Side-chain recognition between a nanobody and a CARD domain-containing protein

The target was a CARD domain-containing protein from Bursaphelenchus.

Target sequence: MNITEHSAEIPLNPSRQQLEHEKSLNMERVRKQLTDVNIRDLVPTLVARQVLRTYEMSTVYSKTDPDGQLDKLIELLRTRNHWLGPLIDALIRSGQTTVAENLLRHTQSEM

Starting nanobody, numbered sequentially along the chain: DVQLQASGGGSVQAGGSLRLSCVASQNISKFYGMGWYRQVPGSQRERVALISSTSVDYAGSVEGRFTISRDNAKNSIYLQMNNLKPEDSAVYYCRATSRKIYWGQGTQVTVSS

Here is the predicted structure of the unmutated complex.
Amino acid sequence: MNITEHSAEIPLNPSRQQLEHEKSLNMERVRKQLTDVNIRDLVPTLVARQVLRTYEMSTVYSKTDPDGQLDKLIELLRTRNHWLGPLIDALIRSGQTTVAENLLRHTQSEM
Amino acid sequence: DVQLQASGGGSVQAGGSLRLSCVASQNISKFYGMGWYRQVPGSQRERVALISSTSVDYAGSVEGRFTISRDNAKNSIYLQMNNLKPEDSAVYYCRATSRKIYWGQGTQVTVSS
């Protein structure tokens, strides 16, 4: 998504600050917050929010165990420019609001 | 950096309604989430309602009675509180999260029996 394009603002376009913040996050800490989440429940929202493509959805579902699904999801998220907002949406929609809040709290960082 | 102004608190009898408002000093579409929290003296702040880009959630104690909503054009979120109970009495705080967590000033809600 090109953030320098004009026109009416798309609410899902991240700012430069958000992109830099998301790149600075420790993905091992993110993984830890998701350990007990059913990863399969997150995927439809992540596809709808264009974090995952449809063919990537099948790569997550193809893992035979929860840790494998989580590892694949984390691998895919590391390659995206705007994934945290969609992940928060997915967690809330799947009934994992406490995880979403913890993730938001723990992604707040101070150098 | 980001300022949040909460308003709409007041005193009401049990069964009544109140509407809280929170206005942000910046475009709220840039937050990962916003929400309402409440605190009684001597306790930790507790989540009442959370709203993200497309999802909402409520504490079980307020579900069905409270409704969170967002108006991006006014940089605001709201909490419609219906069928209020004495145990809803608290200071209510607006929160927004991006790189940092921002809190608004509290607004007192008092529900008398």

Every structure and binding outcome described here was predicted by computation rather than measured.

The first candidate carried Y32I/T97E/R99S. In the starting binder, the initial reference, Y32 of CDR1 lay against target H21, E22, L84, G85 and L104, hydrogen-bonding to E22. In CDR3, T97 touched target L104, and R99 touched target H21. The candidate was predicted to bind more weakly than the reference. It had no reliable pose, plausibly because isoleucine could not cover the ring's broad footprint, although the other substitutions may have contributed.

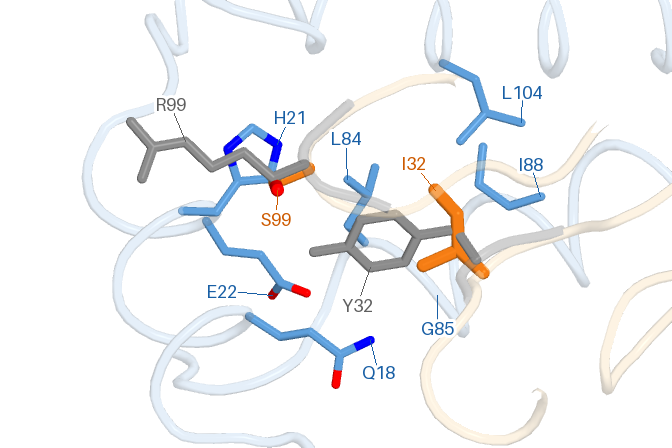
Y32I and R99S overlaid on the reference pose near target H21, E22 and L104, with old side chains gray, new ones orange and target residues blue. Only one of the repeated predictions is pictured each time, with dashes for its possible hydrogen bonds; the text goes by what most predictions agree on, which may be fewer bonds.

S52E/S53R/S98T altered CDR2, where the S52 side chain and S53 backbone hydrogen-bonded to target D89, and CDR3, where S98 grazed target H21. Predicted affinity declined from the reference. The binder's placement became uncertain, and repulsion between the new glutamate and target D89 was one possible cause.

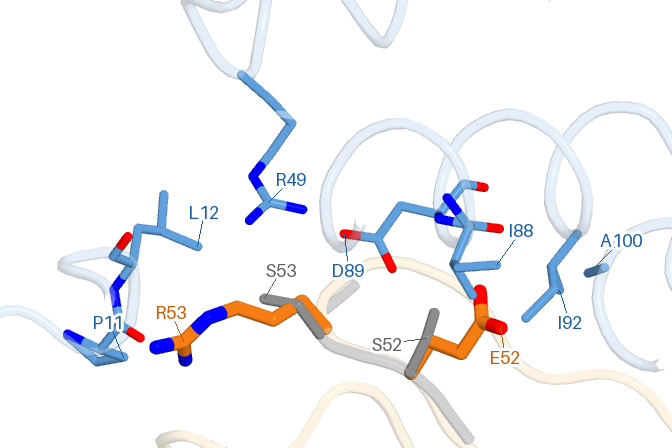
S52E and S53R overlaid on the reference pose near target R49, D89 and I92.

I101L changed a CDR3 residue that rested on target R105 and Q108, with a backbone hydrogen bond to the latter. Modelled engagement of the target persisted essentially unchanged, and the reference stood. Leucine kept the Q108 contacts but left R105, suggesting that either aliphatic shape could serve.

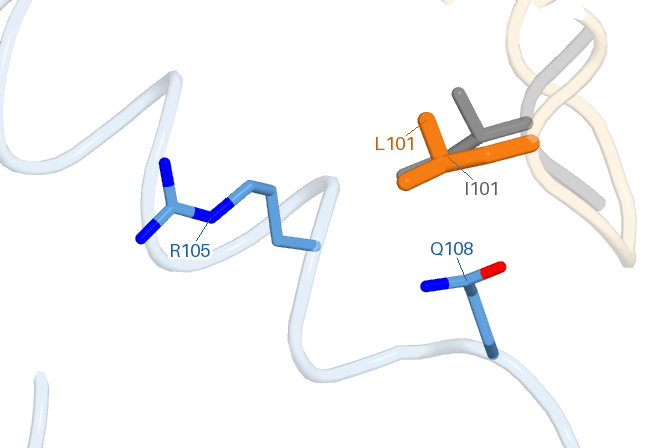
I101L beside target R105 and Q108.

K30G removed a CDR1 side chain from a residue whose backbone hydrogen-bonded to target Q18. This was a large predicted improvement, and the candidate became the reference. Glycine made the same bond, so the contacts did not explain the gain. Relief from an unfavorable lysine or greater backbone freedom might have been responsible.

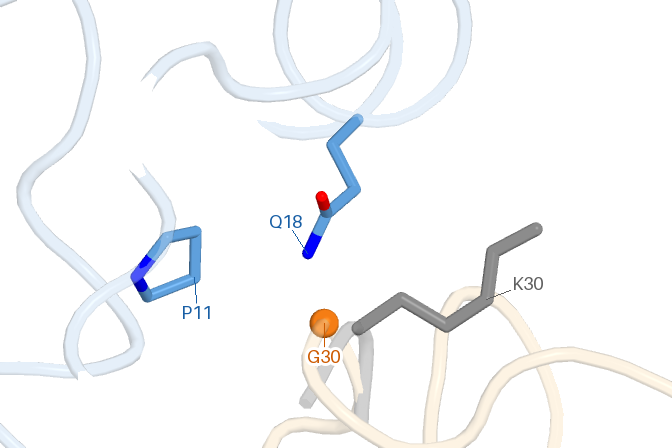
K30G near target P11 and Q18.

In S53K/V56Y/T97L, the outgoing S53 bonded through its backbone to target D89, V56 brushed target I92, and binder T97 met target L104. The combination was computed to be beneficial for binding and was carried forward. The pose shifted: K53 lay against target P11, S55 settled against target D89 and R93, and Y32 moved its hydrogen bond from target E22 to H21. L97 plausibly offered target L104 a better hydrophobic partner, but its contribution was not isolated.

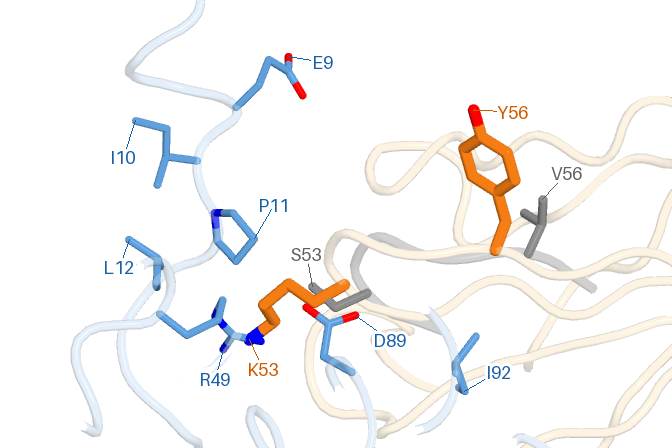
S53K and V56Y near target P11, D89 and I92.

T54I/K100G/I101L came next. Binder T54 touched target R49 and hydrogen-bonded through its hydroxyl to D89 and through its backbone to D89 and R93. K100 met target Q108, and I101 met target R105 and Q108. This binder was predicted to bind more strongly and replaced the reference. I54 kept the backbone bonds while packing against target R49 and D89, so the hydroxyl appeared dispensable. G100 made little contact, and L101 lay across target E101, L104 and R105. Since I101L alone had been neutral earlier, the gain probably involved the other substitutions or the changed context.

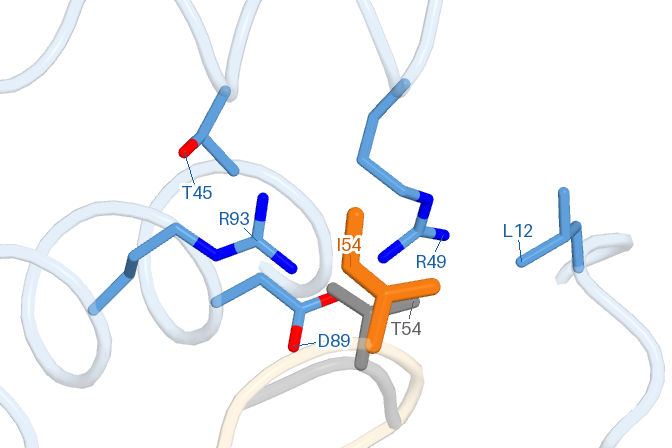
T54I beside target R49, D89 and R93.

S52N/Y56L/L97N replaced the serine bonded to target D89, the tyrosine grazing target I92 and the leucine resting on target E101 and L104. Computed affinity fell far below that of the reference. No dependable pose emerged. Asparagine may have been too polar at position 97 or too large at position 52.

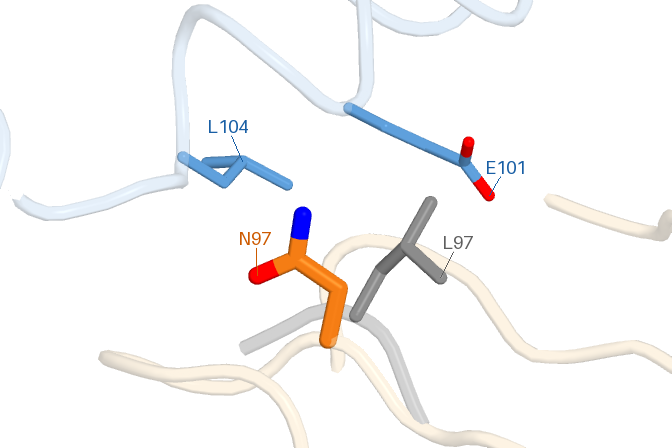
L97N overlaid on the reference pose beside target E101 and L104.

G30Y/I54Y/Y56W enlarged G30, whose backbone bonded to target Q18, I54, which contacted target R49, D89 and R93, and Y56, which skimmed target I92. Predicted engagement stayed about level, and the reference was retained. Y30 added contact with target S15, whereas Y54 lost the backbone bond to target R93 and K53 lost its bonds to target P11 and D89. Gains and losses may have cancelled. The tolerance of tyrosine also suggested that position 30 did not require glycine's flexibility.

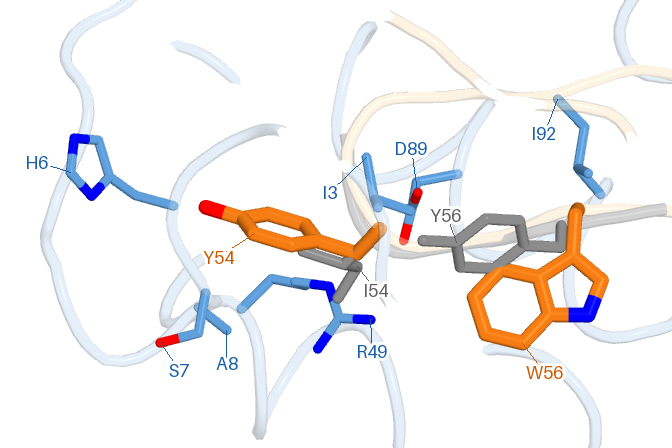
I54Y and Y56W near target H6, R49, D89 and I92.

G30D/D57K added a negative charge where the binder's backbone met target Q18 and reversed the charge of a CDR2 residue hydrogen-bonded to target T97. The result was a modelled improvement, adopted as the reference. D30 preserved the backbone bond, K57 lay along target G95 and T97, and framework R47 gained hydrogen bonds to target T97 and T98. Removing the aspartate at position 57 may have freed R47 to engage the target, though either substitution could have supplied the benefit.

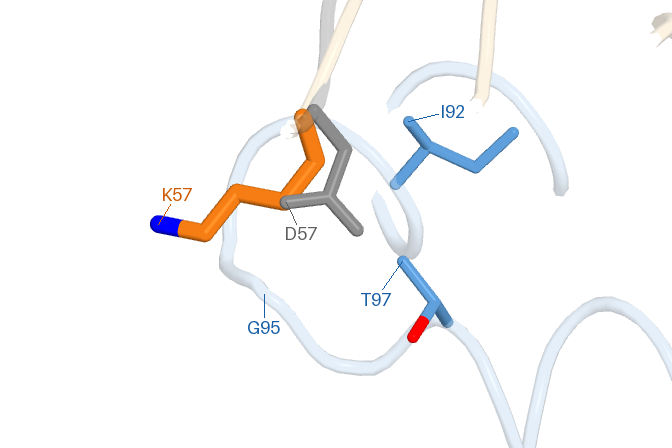
D57K beside target I92, G95 and T97.

Y32F/L50A removed the hydroxyl from Y32, which hydrogen-bonded to target H21 and also contacted Q18, L84, G85, I88 and L104. It also shortened binder L50, which covered target I92 and T97. For predicted binding, the pair was severely detrimental. The complex could not be modelled with confidence. Loss of the hydrogen bond, loss of hydrophobic cover or both could have accounted for this.

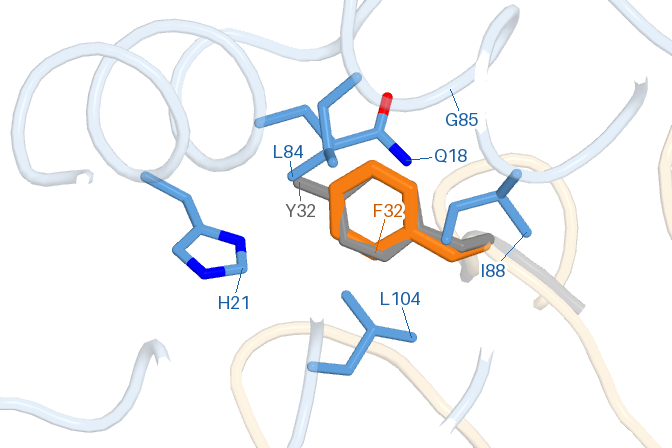
Y32F overlaid on the reference pose among target H21, L84, I88 and L104.

Y58G/R95S/S98T removed the arginine of CDR3 that formed a salt bridge with target E101 while lying near the like-charged target R105. Binder Y58 had no persistent contact, and S98 only brushed target H21 and L104. This candidate was expected to bind far more weakly than the reference. S95 made no lasting contact, the pose shifted, and K53 and I54 lost their backbone bonds to target D89. The salt bridge probably outweighed the nearby repulsion, although glycine at position 58 might also have loosened CDR2.

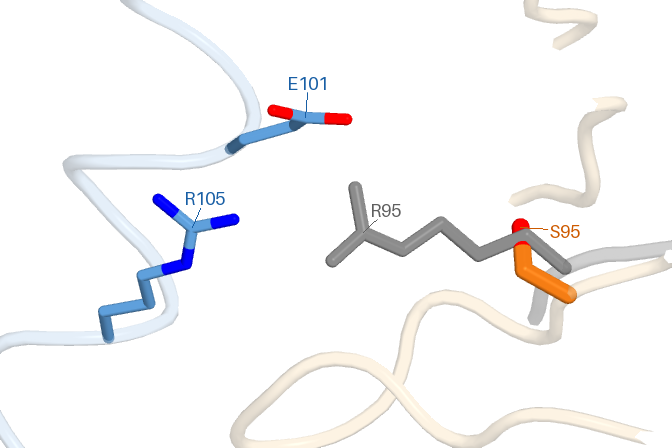
R95S near target E101 and R105.

S29M/I54R changed a CDR1 serine touching target P11 and the isoleucine set against target R49, D89 and R93. Predicted affinity showed no real departure from the reference, which was kept. M29 extended to target I10, while R54 bonded to that residue's backbone and kept its own backbone bonds to target D89 and R93. Binder S55 lost its bond to target R93, perhaps offsetting the additions.

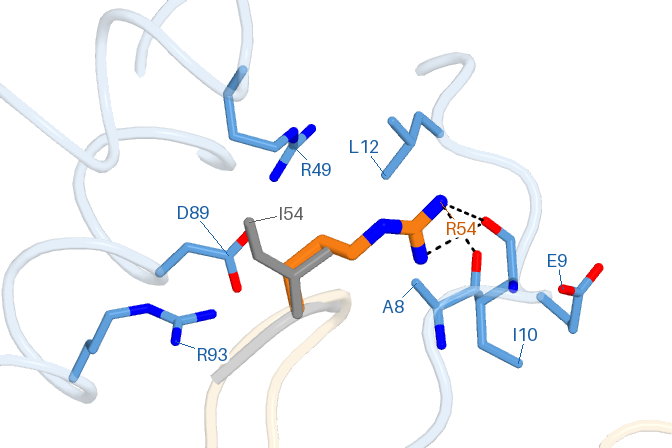
I54R among target I10, L12, R49, D89 and R93.

R99K exchanged basic side chains at a position that touched target H21 and hydrogen-bonded to target S24. Computed engagement held roughly steady, and the substitution was not adopted. Lysine stayed against target H21 and traded the S24 bond for packing and a backbone bond to target H106, apparently an even exchange.

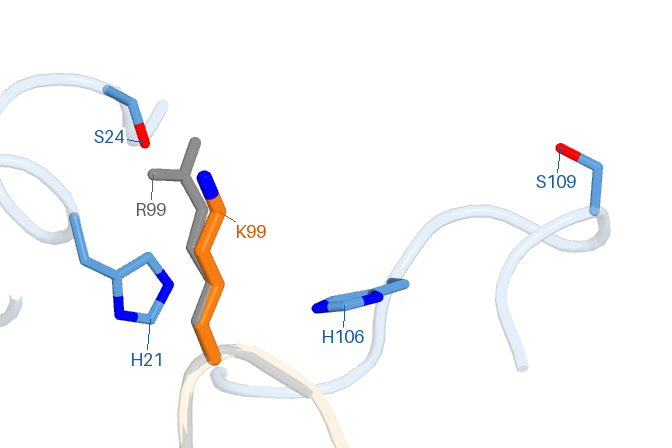
R99K near target H21, S24 and H106.

F31I/S52Q/S55A altered F31, which scarcely reached target Q18, and serines that both hydrogen-bonded to target D89. Binder S55 also bonded to target R93 and touched I92. The candidate marked a large predicted regression from the reference. No trustworthy pose was found. Alanine lacks a hydroxyl and glutamine needs more room than serine, so the close polar fit around target D89 may have been disrupted.

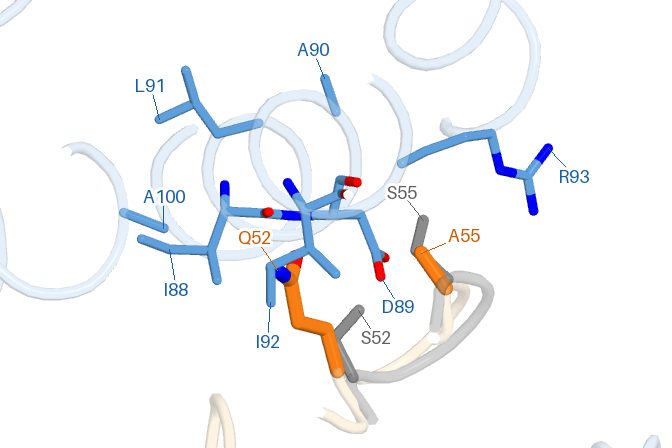
S55A and S52Q overlaid on the reference pose near target D89, I92 and R93.

S55Y/Y56S/R95T replaced the serine bonded to target D89 and R93, the tyrosine at the edge of target I92 and the arginine paired with target E101. The set was predicted to be strongly detrimental to binding. Y55 and S56 reached the target's N-terminal segment, from I3 to H6, but T95 had no stable partner and I54 lost its backbone bonds to target D89 and R93. The new peripheral contacts apparently could not replace those bonds and the salt bridge.

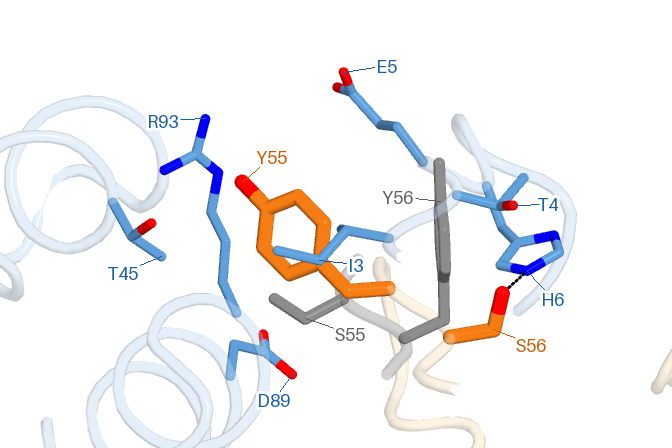
S55Y and Y56S near target I3, T4, E5, H6, D89 and R93.

L50I/K53Q/L101K changed L50, seated on target I92 and T97, K53, bonded to target P11 and D89, and L101, lying against target E101 and R105. This binder was computed to bind much more weakly than the reference. Its position on the target was unresolved. Lysine at position 101 may have been repelled by target R105, and the branching of isoleucine may have fitted poorly at position 50, but the effects could not be separated.

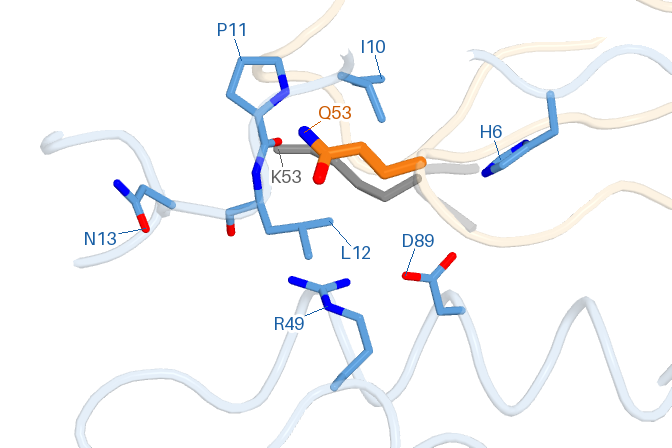
K53Q overlaid on the reference pose near target P11, R49 and D89.

The best design overall carried K30D/S53K/T54I/V56Y/D57K/T97L/K100G/I101L. It had a confidently modelled interface and was predicted to bind far better than the starting nanobody.

Final sequence: DVQLQASGGGSVQAGGSLRLSCVASQNISDFYGMGWYRQVPGSQRERVALISKISYKYAGSVEGRFTISRDNAKNSIYLQMNNLKPEDSAVYYCRALSRGLYWGQGTQVTVSS

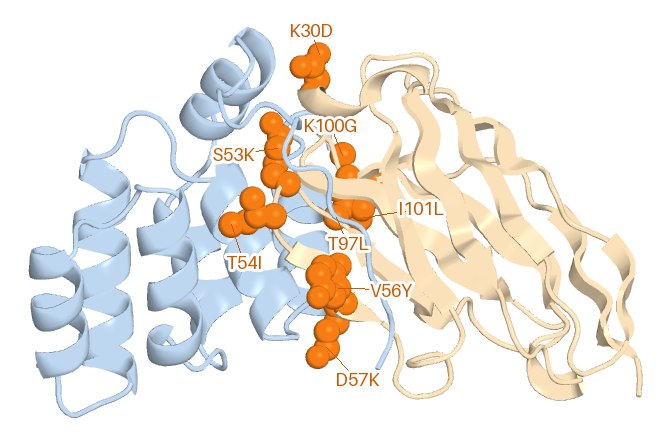
The final complex, with the target pale blue, the binder pale orange and side chains that differ from the start as orange spheres.

The predictions favored a binder that held CDR2 closely against target D89, I92 and R93, with leucine at position 50, small hydroxyl-bearing residues at 52 and 55, and backbone hydrogen bonds from 53 to 55. They also favored tyrosine at 32, between target H21 and the hydrophobic surface around L84, and arginine at 95, joining framework Y37 and R47 around target E101. Leucines at 97 and 101 and lysines at 53 and 57 belonged to favorable combinations. The clearest single preference was for glycine over lysine at 30, where aspartate also served, while position 54 tolerated varied side chains and 99 accepted either lysine or arginine.

Although the evidence came from combined substitutions, the predictions argued against enlarging binder S52, replacing Y32, L50, S55 or R95, and placing asparagine or glutamate at 97 or lysine at 101. Extra contacts with the target's N-terminal segment brought no predicted gain when bonds to its D89 or R93 were given up.